Designing a helical minibinder against a bacterial acyl carrier protein

The site on this bacterial acyl carrier protein posed a mixed chemical problem: exposed hydrophobic side chains lay among aspartates and glutamates on a mostly helical surface. A binder had to cover the greasy patches while accommodating the negative charges beside them. The structures and binding effects described here were all computed, and none was measured.

Target sequence: MSTFDKVKEVIVDKLGVEEDKIETSSSFVDDLGADSLDTVELIMQLEEEFGIEIPDESAEKMTTVQQAVDYIEENQ

Starting binder, 86 residues: MEVLEELEEFLELLKFMDFEAARIYLKEVVKAMTKLVDSMKQKRKLVRLYMALDDPEIDEEELEDVMREIKREFEEIKEEKEREAQ

Co-folded model of the target and the binder:
Amino acid sequence: MSTFDKVKEVIVDKLGVEEDKIETSSSFVDDLGADSLDTVELIMQLEEEFGIEIPDESAEKMTTVQQAVDYIEENQ
Amino acid sequence: MEVLEELEEFLELLKFMDFEAARIYLKEVVKAMTKLVDSMKQKRKLVRLYMALDDPEIDEEELEDVMREIKREFEEIKEEKEREAQ
């Protein structure tokens, strides 16, 4: 299962969006309807799912699905 | 500062609420506190508390622990805001 597929599962679980609406270019806030609490919760779930820590500075910049996927692939 | 005074009043009223009312009120208090902080570190602490309150299996002991942590975090936020105003 790809990194993108795993990230997509977390997004579906936390945001309740349809899987087919999630693209790598999707913005959590602008395209997927996440609020500030949702985005923090998403980041925390990604850390748990992939067994990584995302520094606060990186988390603040992580606004799209692709940015999350890229970070995870670089830090596994 | 108006939001901080409102939150302080809500926290004082919690001891008069039953379990479910307190849980619901605390979730709203934490959500409001999340909007008052800038750092991701503080936001993560608050989101953990929110998630604990949102857990349908939370019991009274856990609720009391979460409530104590929320009050501690609120005092830290209040102190930071007071220092910034000086």

At the start, the binder's third helix supplied most of the interface. Its Met40, Lys43 and Val47 gathered around target Val40, while its Tyr50 lay against target Leu37 and its Met51 against target Glu41. Binder Arg44 formed salt bridges with target Glu47 and Asp56, and Lys31 reached target Leu37 from the second helix. Each candidate was made from, and compared with, the working design, meaning the best one so far. All mutations were in the binder.

The first candidate, Asp38Val + Arg44Leu, was predicted to bind far worse. No reliable bound arrangement emerged. Binder Asp38 had only grazed target Glu60, but Arg44 had packed on target Met44, paired with Glu47 and Asp56, and hydrogen-bonded to the backbone of Ile54. Leucine cannot make those polar interactions, a plausible cause, although the mutations were not separated.

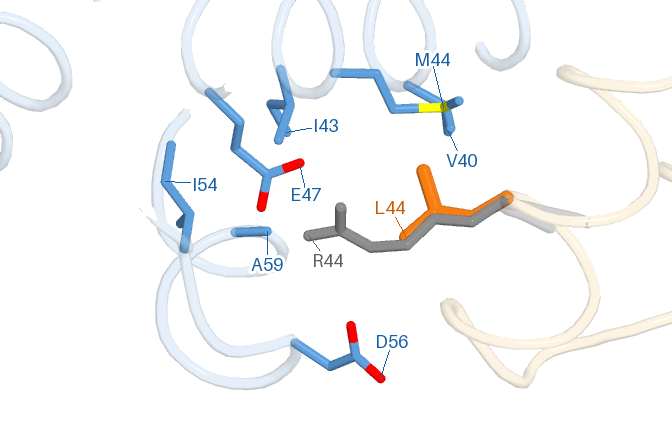
Arg44Leu, laid onto the earlier design's pose, is shown near target Met44, Glu47, Ile54 and Asp56, with the old side chain gray, the new one orange and target residues blue. Here and below, any dashes link polar atoms that lie close in one sampled model; the text goes by what most predictions agree on, which may be fewer bonds.

Met51Ser left predicted affinity about the same, and the starting design stayed in place. Methionine had packed against target Glu41, which the shorter serine hardly reached. That contact apparently contributed little.

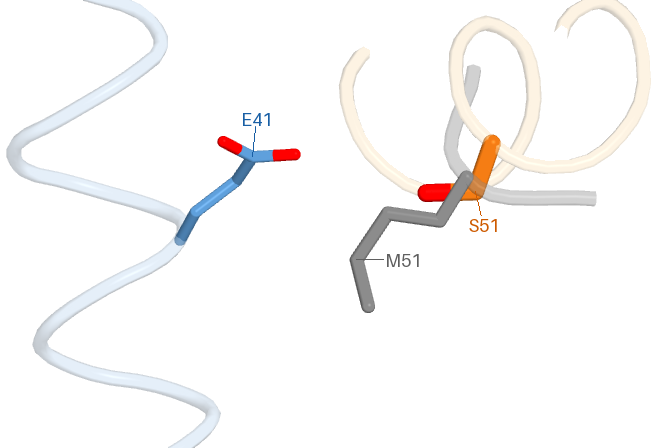
Met51Ser is shown beside target Glu41.

With Tyr50Leu, the calculation again found no real difference, and the mutation was not kept. Leucine rested on target Leu37 as tyrosine had, suggesting that neither the ring nor its hydroxyl was essential there.

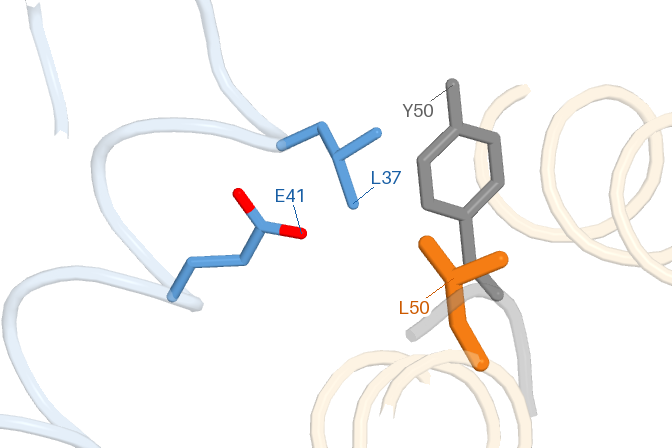
Tyr50Leu is shown with target Leu37 and Glu41.

Lys31Arg was expected to be a much stronger binder and became the working design. Lysine had simply packed on target Leu37. Arginine kept that contact, packed on target Asp35, and formed salt bridges with Asp35 and Asp38. The charge was unchanged, so the gain probably came from the longer reach and broad guanidinium group, which can engage neighboring carboxylates together. Elsewhere, binder Thr34 settled against target Leu37, Met40 reached target Glu60, and Lys43 gained a hydrogen bond to target Ser36.

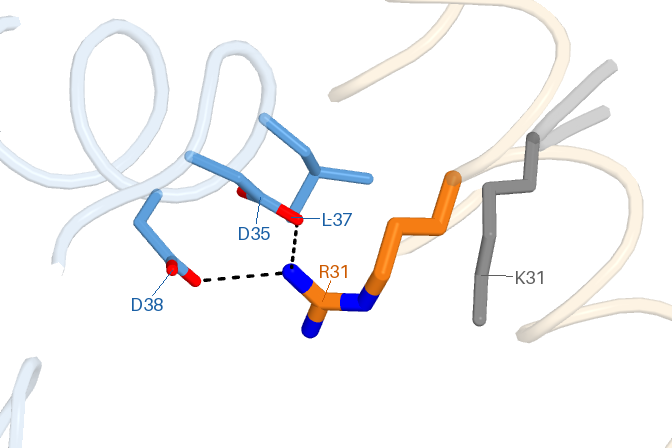
Lys31Arg is shown with target Asp35, Leu37 and Asp38.

Met40Asp + Arg48Ile was predicted to destabilize the complex severely and was dropped. Binder Met40 had spanned target Val40, Asp56, Ala59 and Glu60. Aspartate packed only on Asp56 and put a negative charge near both Asp56 and Glu60, while binder Arg31 lost its packing on target Asp35. Position 48 skimmed target Met44 with either residue. Repulsion and lost packing at position 40 were the likelier explanation, though removing a positive charge at 48 may have added to it.

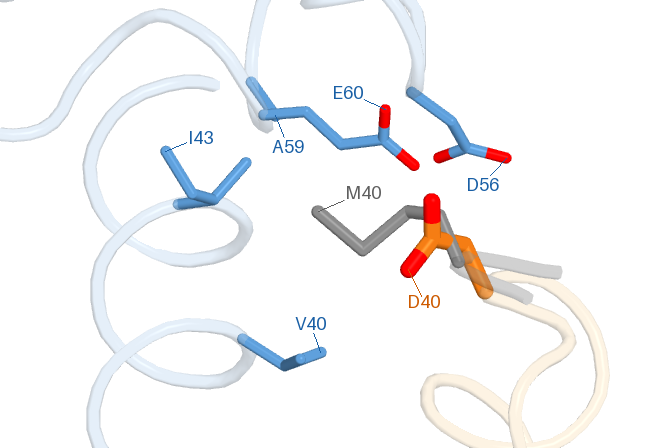
Met40Asp is shown among target Val40, Asp56, Ala59 and Glu60.

For Lys35Arg + Val47Phe, predicted affinity fell sharply, and neither was retained. Binder position 35 traded a faint contact with target Asp35 for one with Ser36. Phenylalanine kept valine's contacts with target Val40, Glu41 and Met44 and added Leu37, and binder Met40 gained a backbone hydrogen bond to target Glu60. These contacts did not explain the decline; the ring may have been too bulky for the space valine occupied.

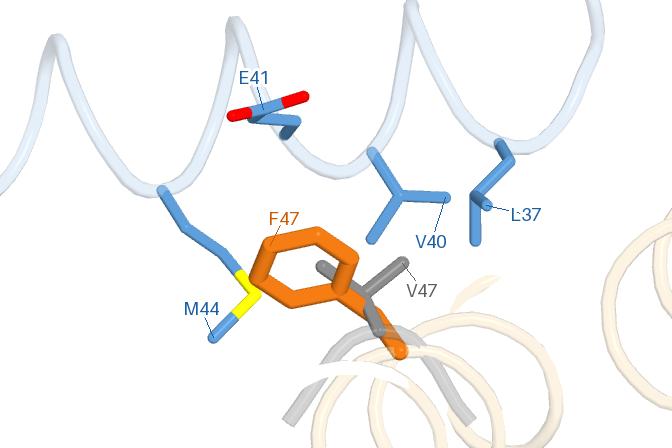
Val47Phe is shown with target Leu37, Val40, Glu41 and Met44.

Arg44Tyr, tested alone, was strongly disfavored by the calculation and set aside. Tyrosine packed on target Val40 and Met44, but the salt bridges to Glu47 and Asp56 and the hydrogen bond to the Ile54 backbone were gone. Binder Val47 picked up target Leu37, while Met40 slipped off target Val40 and Ala59. As the earlier leucine had suggested, hydrophobic contact seemed a poor substitute for arginine's polar network.

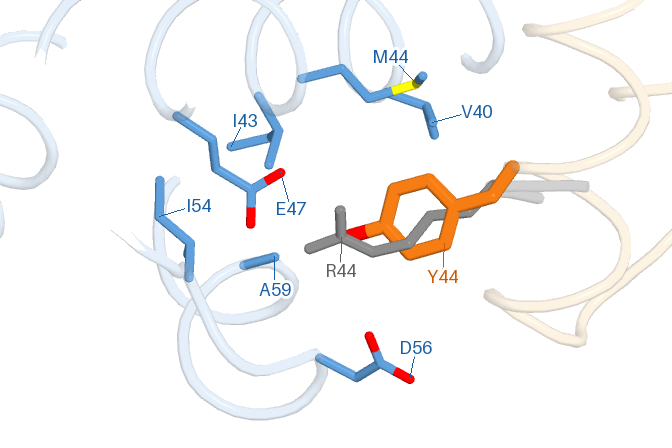
Arg44Tyr is shown with target Val40, Met44, Glu47, Ile54 and Asp56.

The Lys43Phe candidate was expected to be a far weaker binder, so the lysine stayed. Phenylalanine still lay on target Val40 but could not hydrogen-bond to Ser36. Binder Met51 gained packing on target Glu41, and Arg31 lost its packing on target Asp35. Lysine probably suited this spot because its carbon chain covered the valine while its amine offered a hydrogen bond and a positive charge.

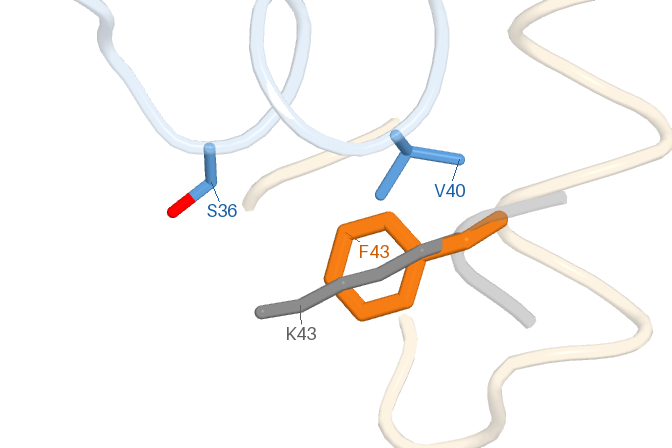
Lys43Phe is shown beside target Ser36 and Val40.

Val30Tyr was predicted to bind much worse and was discarded. Valine had scarcely touched target Leu37, and tyrosine packed against it. However, neighboring binder Arg31 lost its packing on target Asp35 and Leu37, along with its salt bridge to Asp38. The ring appeared to win its contact by displacing a more valuable one.

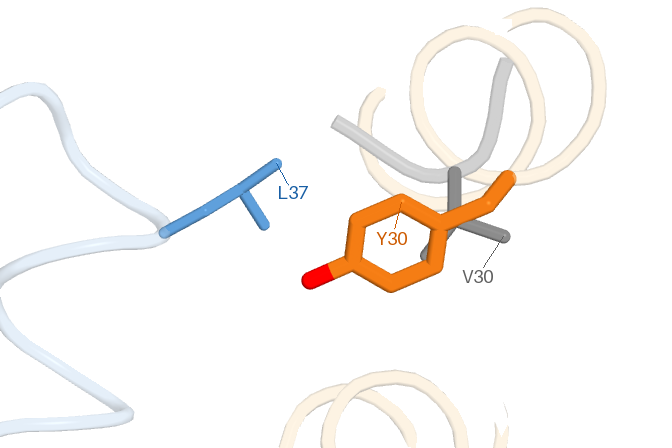
Val30Tyr is shown next to target Leu37.

Next came Lys41Tyr + Tyr50Gly, which the calculation heavily disfavored, leaving the working design as it was. Binder position 41 only brushed target Asp56 before and after. Glycine gave up the packing on target Leu37, and binder Lys43 lost its hydrogen bond to target Ser36. Uncovering the leucine and placing a flexible glycine in a helix could both have hurt, but the new tyrosine's share was unknown.

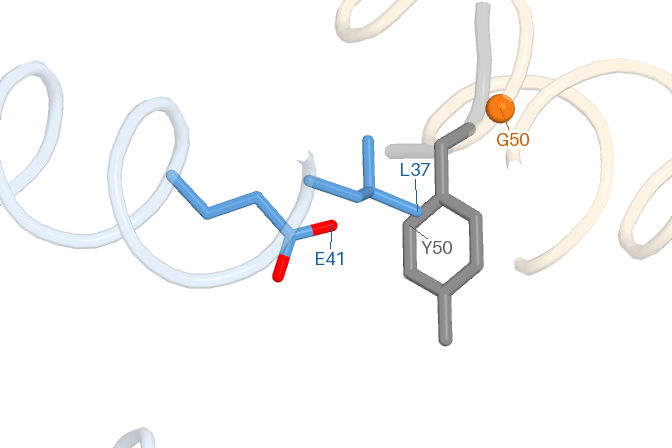
Tyr50Gly is shown with target Leu37 and Glu41.

Val47Ile + Arg48Phe brought a steep fall in predicted affinity and was abandoned. The model found no dependable pose, so the new contacts could not be read. Binder Val47 had sat among target Val40, Glu41 and Met44, with Arg48 at the fringe of Met44. Crowding at 47 was possible, but so was a cost from replacing Arg48, which all the candidates mutated there had shared.

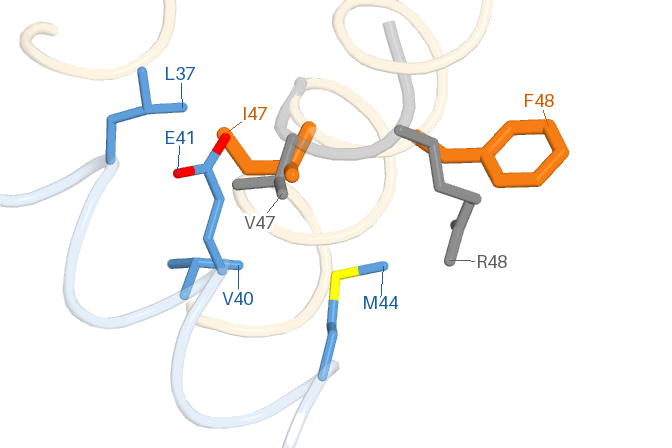
Val47Ile + Arg48Phe is shown with target Leu37, Val40, Glu41 and Met44.

Met40His was predicted to bind worse and was not adopted. Histidine kept the packing on target Val40, Asp56 and Ala59, added Ile43, and exchanged packing on Glu60 for a backbone hydrogen bond. The contacts gave no clear reason for the loss. A flexible, nonpolar methionine may simply have fitted better than a rigid, polar ring.

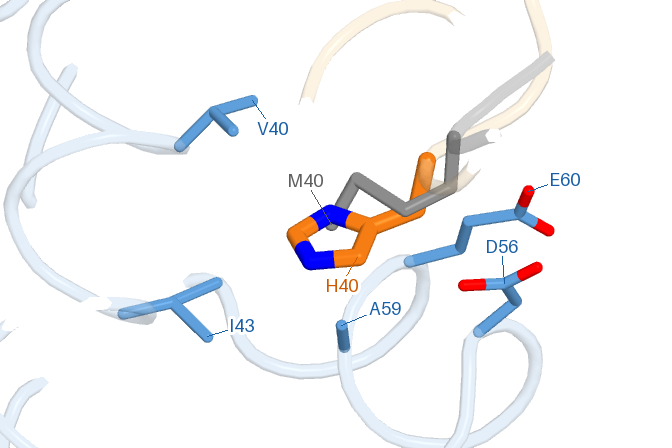
Met40His is shown among target Val40, Ile43, Asp56, Ala59 and Glu60.

Lys35Glu + Met51Leu was predicted to stabilize the complex, and this candidate became the working design, with Arg31 retained. Binder Lys35 had made only glancing contact with target Asp35. Glutamate packed on target Ser36 and hydrogen-bonded to its backbone, despite lying near the like charge of Asp35. Leucine packed on target Glu41, which methionine had been only grazing in the previous working design. The new contacts presumably outweighed any repulsion, but neither mutation could be credited alone.

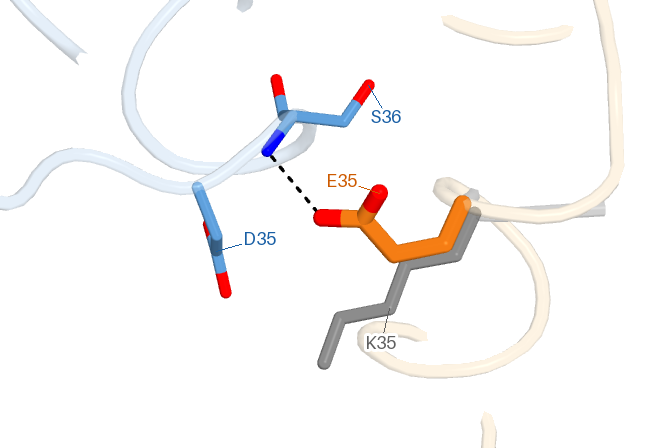
Lys35Glu is shown with target Asp35 and Ser36.

The Thr34Gly + Leu51Met candidate was expected to be a weaker binder and went no further. Threonine had packed on target Ser36 and Leu37, whereas glycine made only a backbone hydrogen bond to Ser36. The restored methionine hardly touched target Glu41. Binder Lys43, Leu46 and Val47 gained contact with target Leu37, but Arg31 lost its packing on target Asp35 and Leu37, and Glu35 its packing on Ser36. Glycine may have loosened the second helix's fit, though the reversal at 51 could also have contributed.

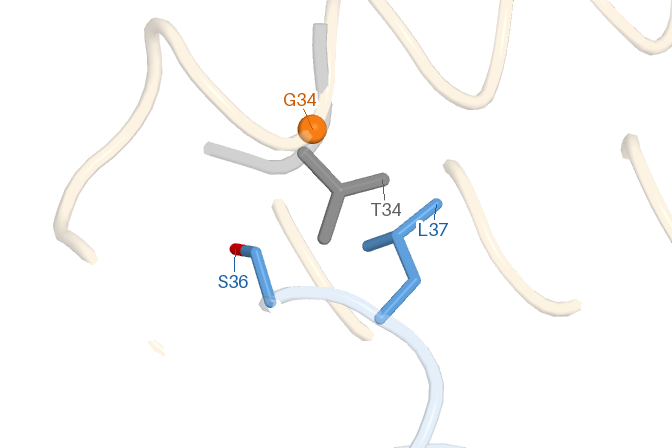
Thr34Gly is shown with target Ser36 and Leu37.

Lys15Gln made essentially no difference to predicted binding and was not carried forward. This position in the binder's first helix had no lasting contact with the target as either residue.

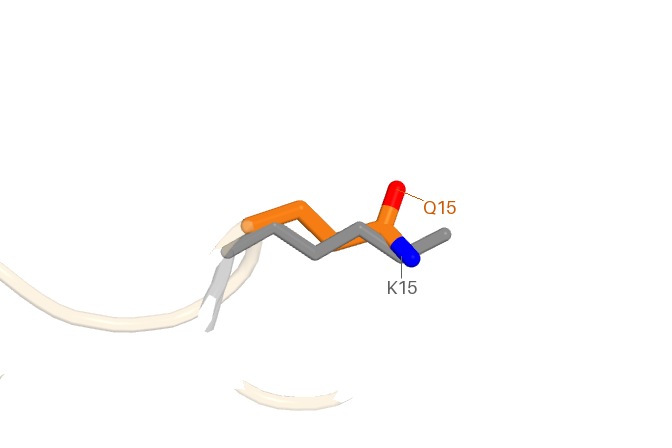
Lys15Gln is shown with no target residue close enough to be drawn.

Val29Thr + Thr34Val was neither favored nor disfavored by the calculation, so the working design stood. Binder position 29 stayed out of the interface. Valine at 34, similar in shape to threonine, preserved the packing on target Ser36 and Leu37, suggesting that the hydroxyl was dispensable.

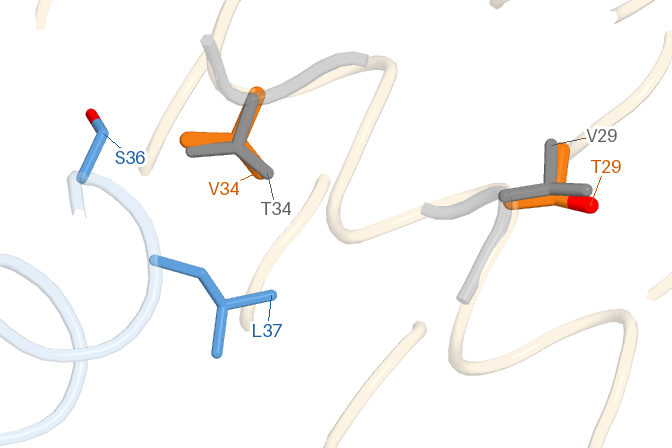
Thr34Val, made together with Val29Thr, is shown beside target Ser36 and Leu37.

Tyr50His was predicted to bind about equally well, and tyrosine was kept. Histidine lay against target Leu37, as tyrosine and leucine had. The position seemed to accept quite different side chains as long as they reached that residue.

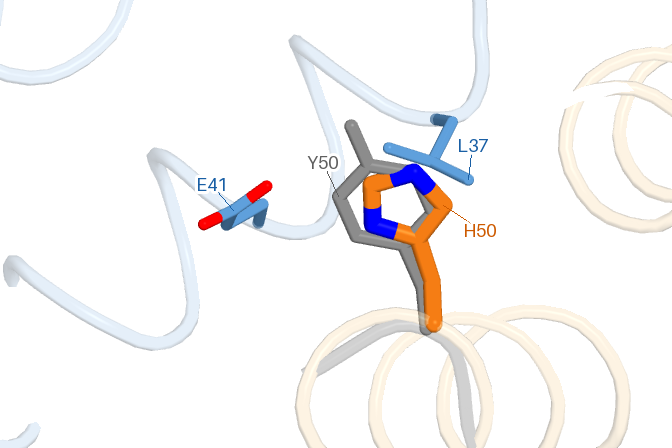
Tyr50His is shown with target Leu37 and Glu41.

After Lys41Glu, predicted affinity held roughly level, and the mutation was left out. Both side chains made only marginal contact with target Asp56. Tolerance of a charge reversal implied that this binder position lay too far toward the edge for its charge to matter much.

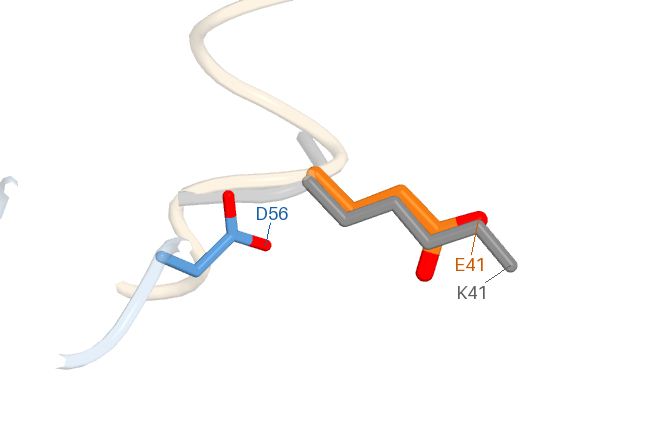
Lys41Glu is shown near target Asp56.

Thr34Val + Gln42Arg produced no appreciable change in predicted affinity and was not taken up. Valine again packed on target Ser36 and Leu37, while neither residue at binder position 42 engaged the target steadily. Extra positive charge without a partner apparently offered little.

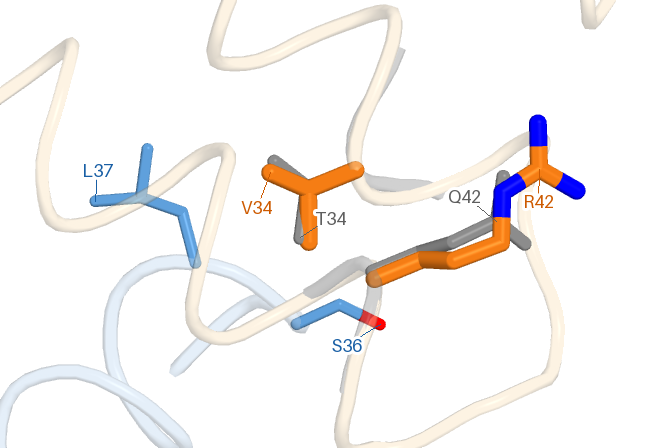
Thr34Val, made together with Gln42Arg, is shown beside target Ser36 and Leu37.

The best design overall carried Lys31Arg + Lys35Glu + Met51Leu. It was predicted to bind far better than the starting design, and its interface was modelled with confidence.

Final sequence: MEVLEELEEFLELLKFMDFEAARIYLKEVVRAMTELVDSMKQKRKLVRLYLALDDPEIDEEELEDVMREIKREFEEIKEEKEREAQ

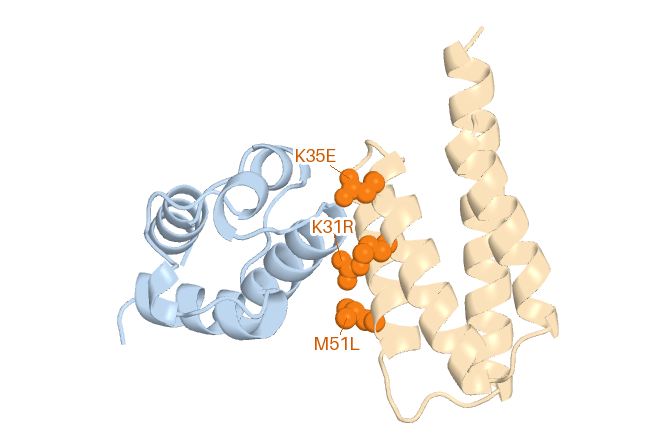
The whole final complex is shown with the target pale blue, the binder pale orange and the side chains that differ from the start as orange spheres.

The predictions favored positive side chains placed where they had specific partners: binder Arg31 at target Asp35 and Asp38, Arg44 at target Glu47, Asp56 and the Ile54 backbone, and Lys43 at target Ser36. Each also packed on a hydrophobic target residue. Alongside them, the calculation preferred flexible methionine at binder position 40 and compact valine at 47, although the latter was never varied alone. Positions 34 and 50 appeared to need a side chain against target Leu37, with threonine or valine serving at 34 and tyrosine, leucine or histidine at 50. Glu35 and Leu51 were favored as a pair.

The predictions argued against aromatic residues at binder positions 30, 43 and 44, and against histidine at 40. Less certainly, because other mutations came with them, they discouraged an acid at 40, extra bulk at 47, hydrophobic replacements at 48 and glycine at 34 or 50. Added contact was not favored when it cost the charged anchors their hold.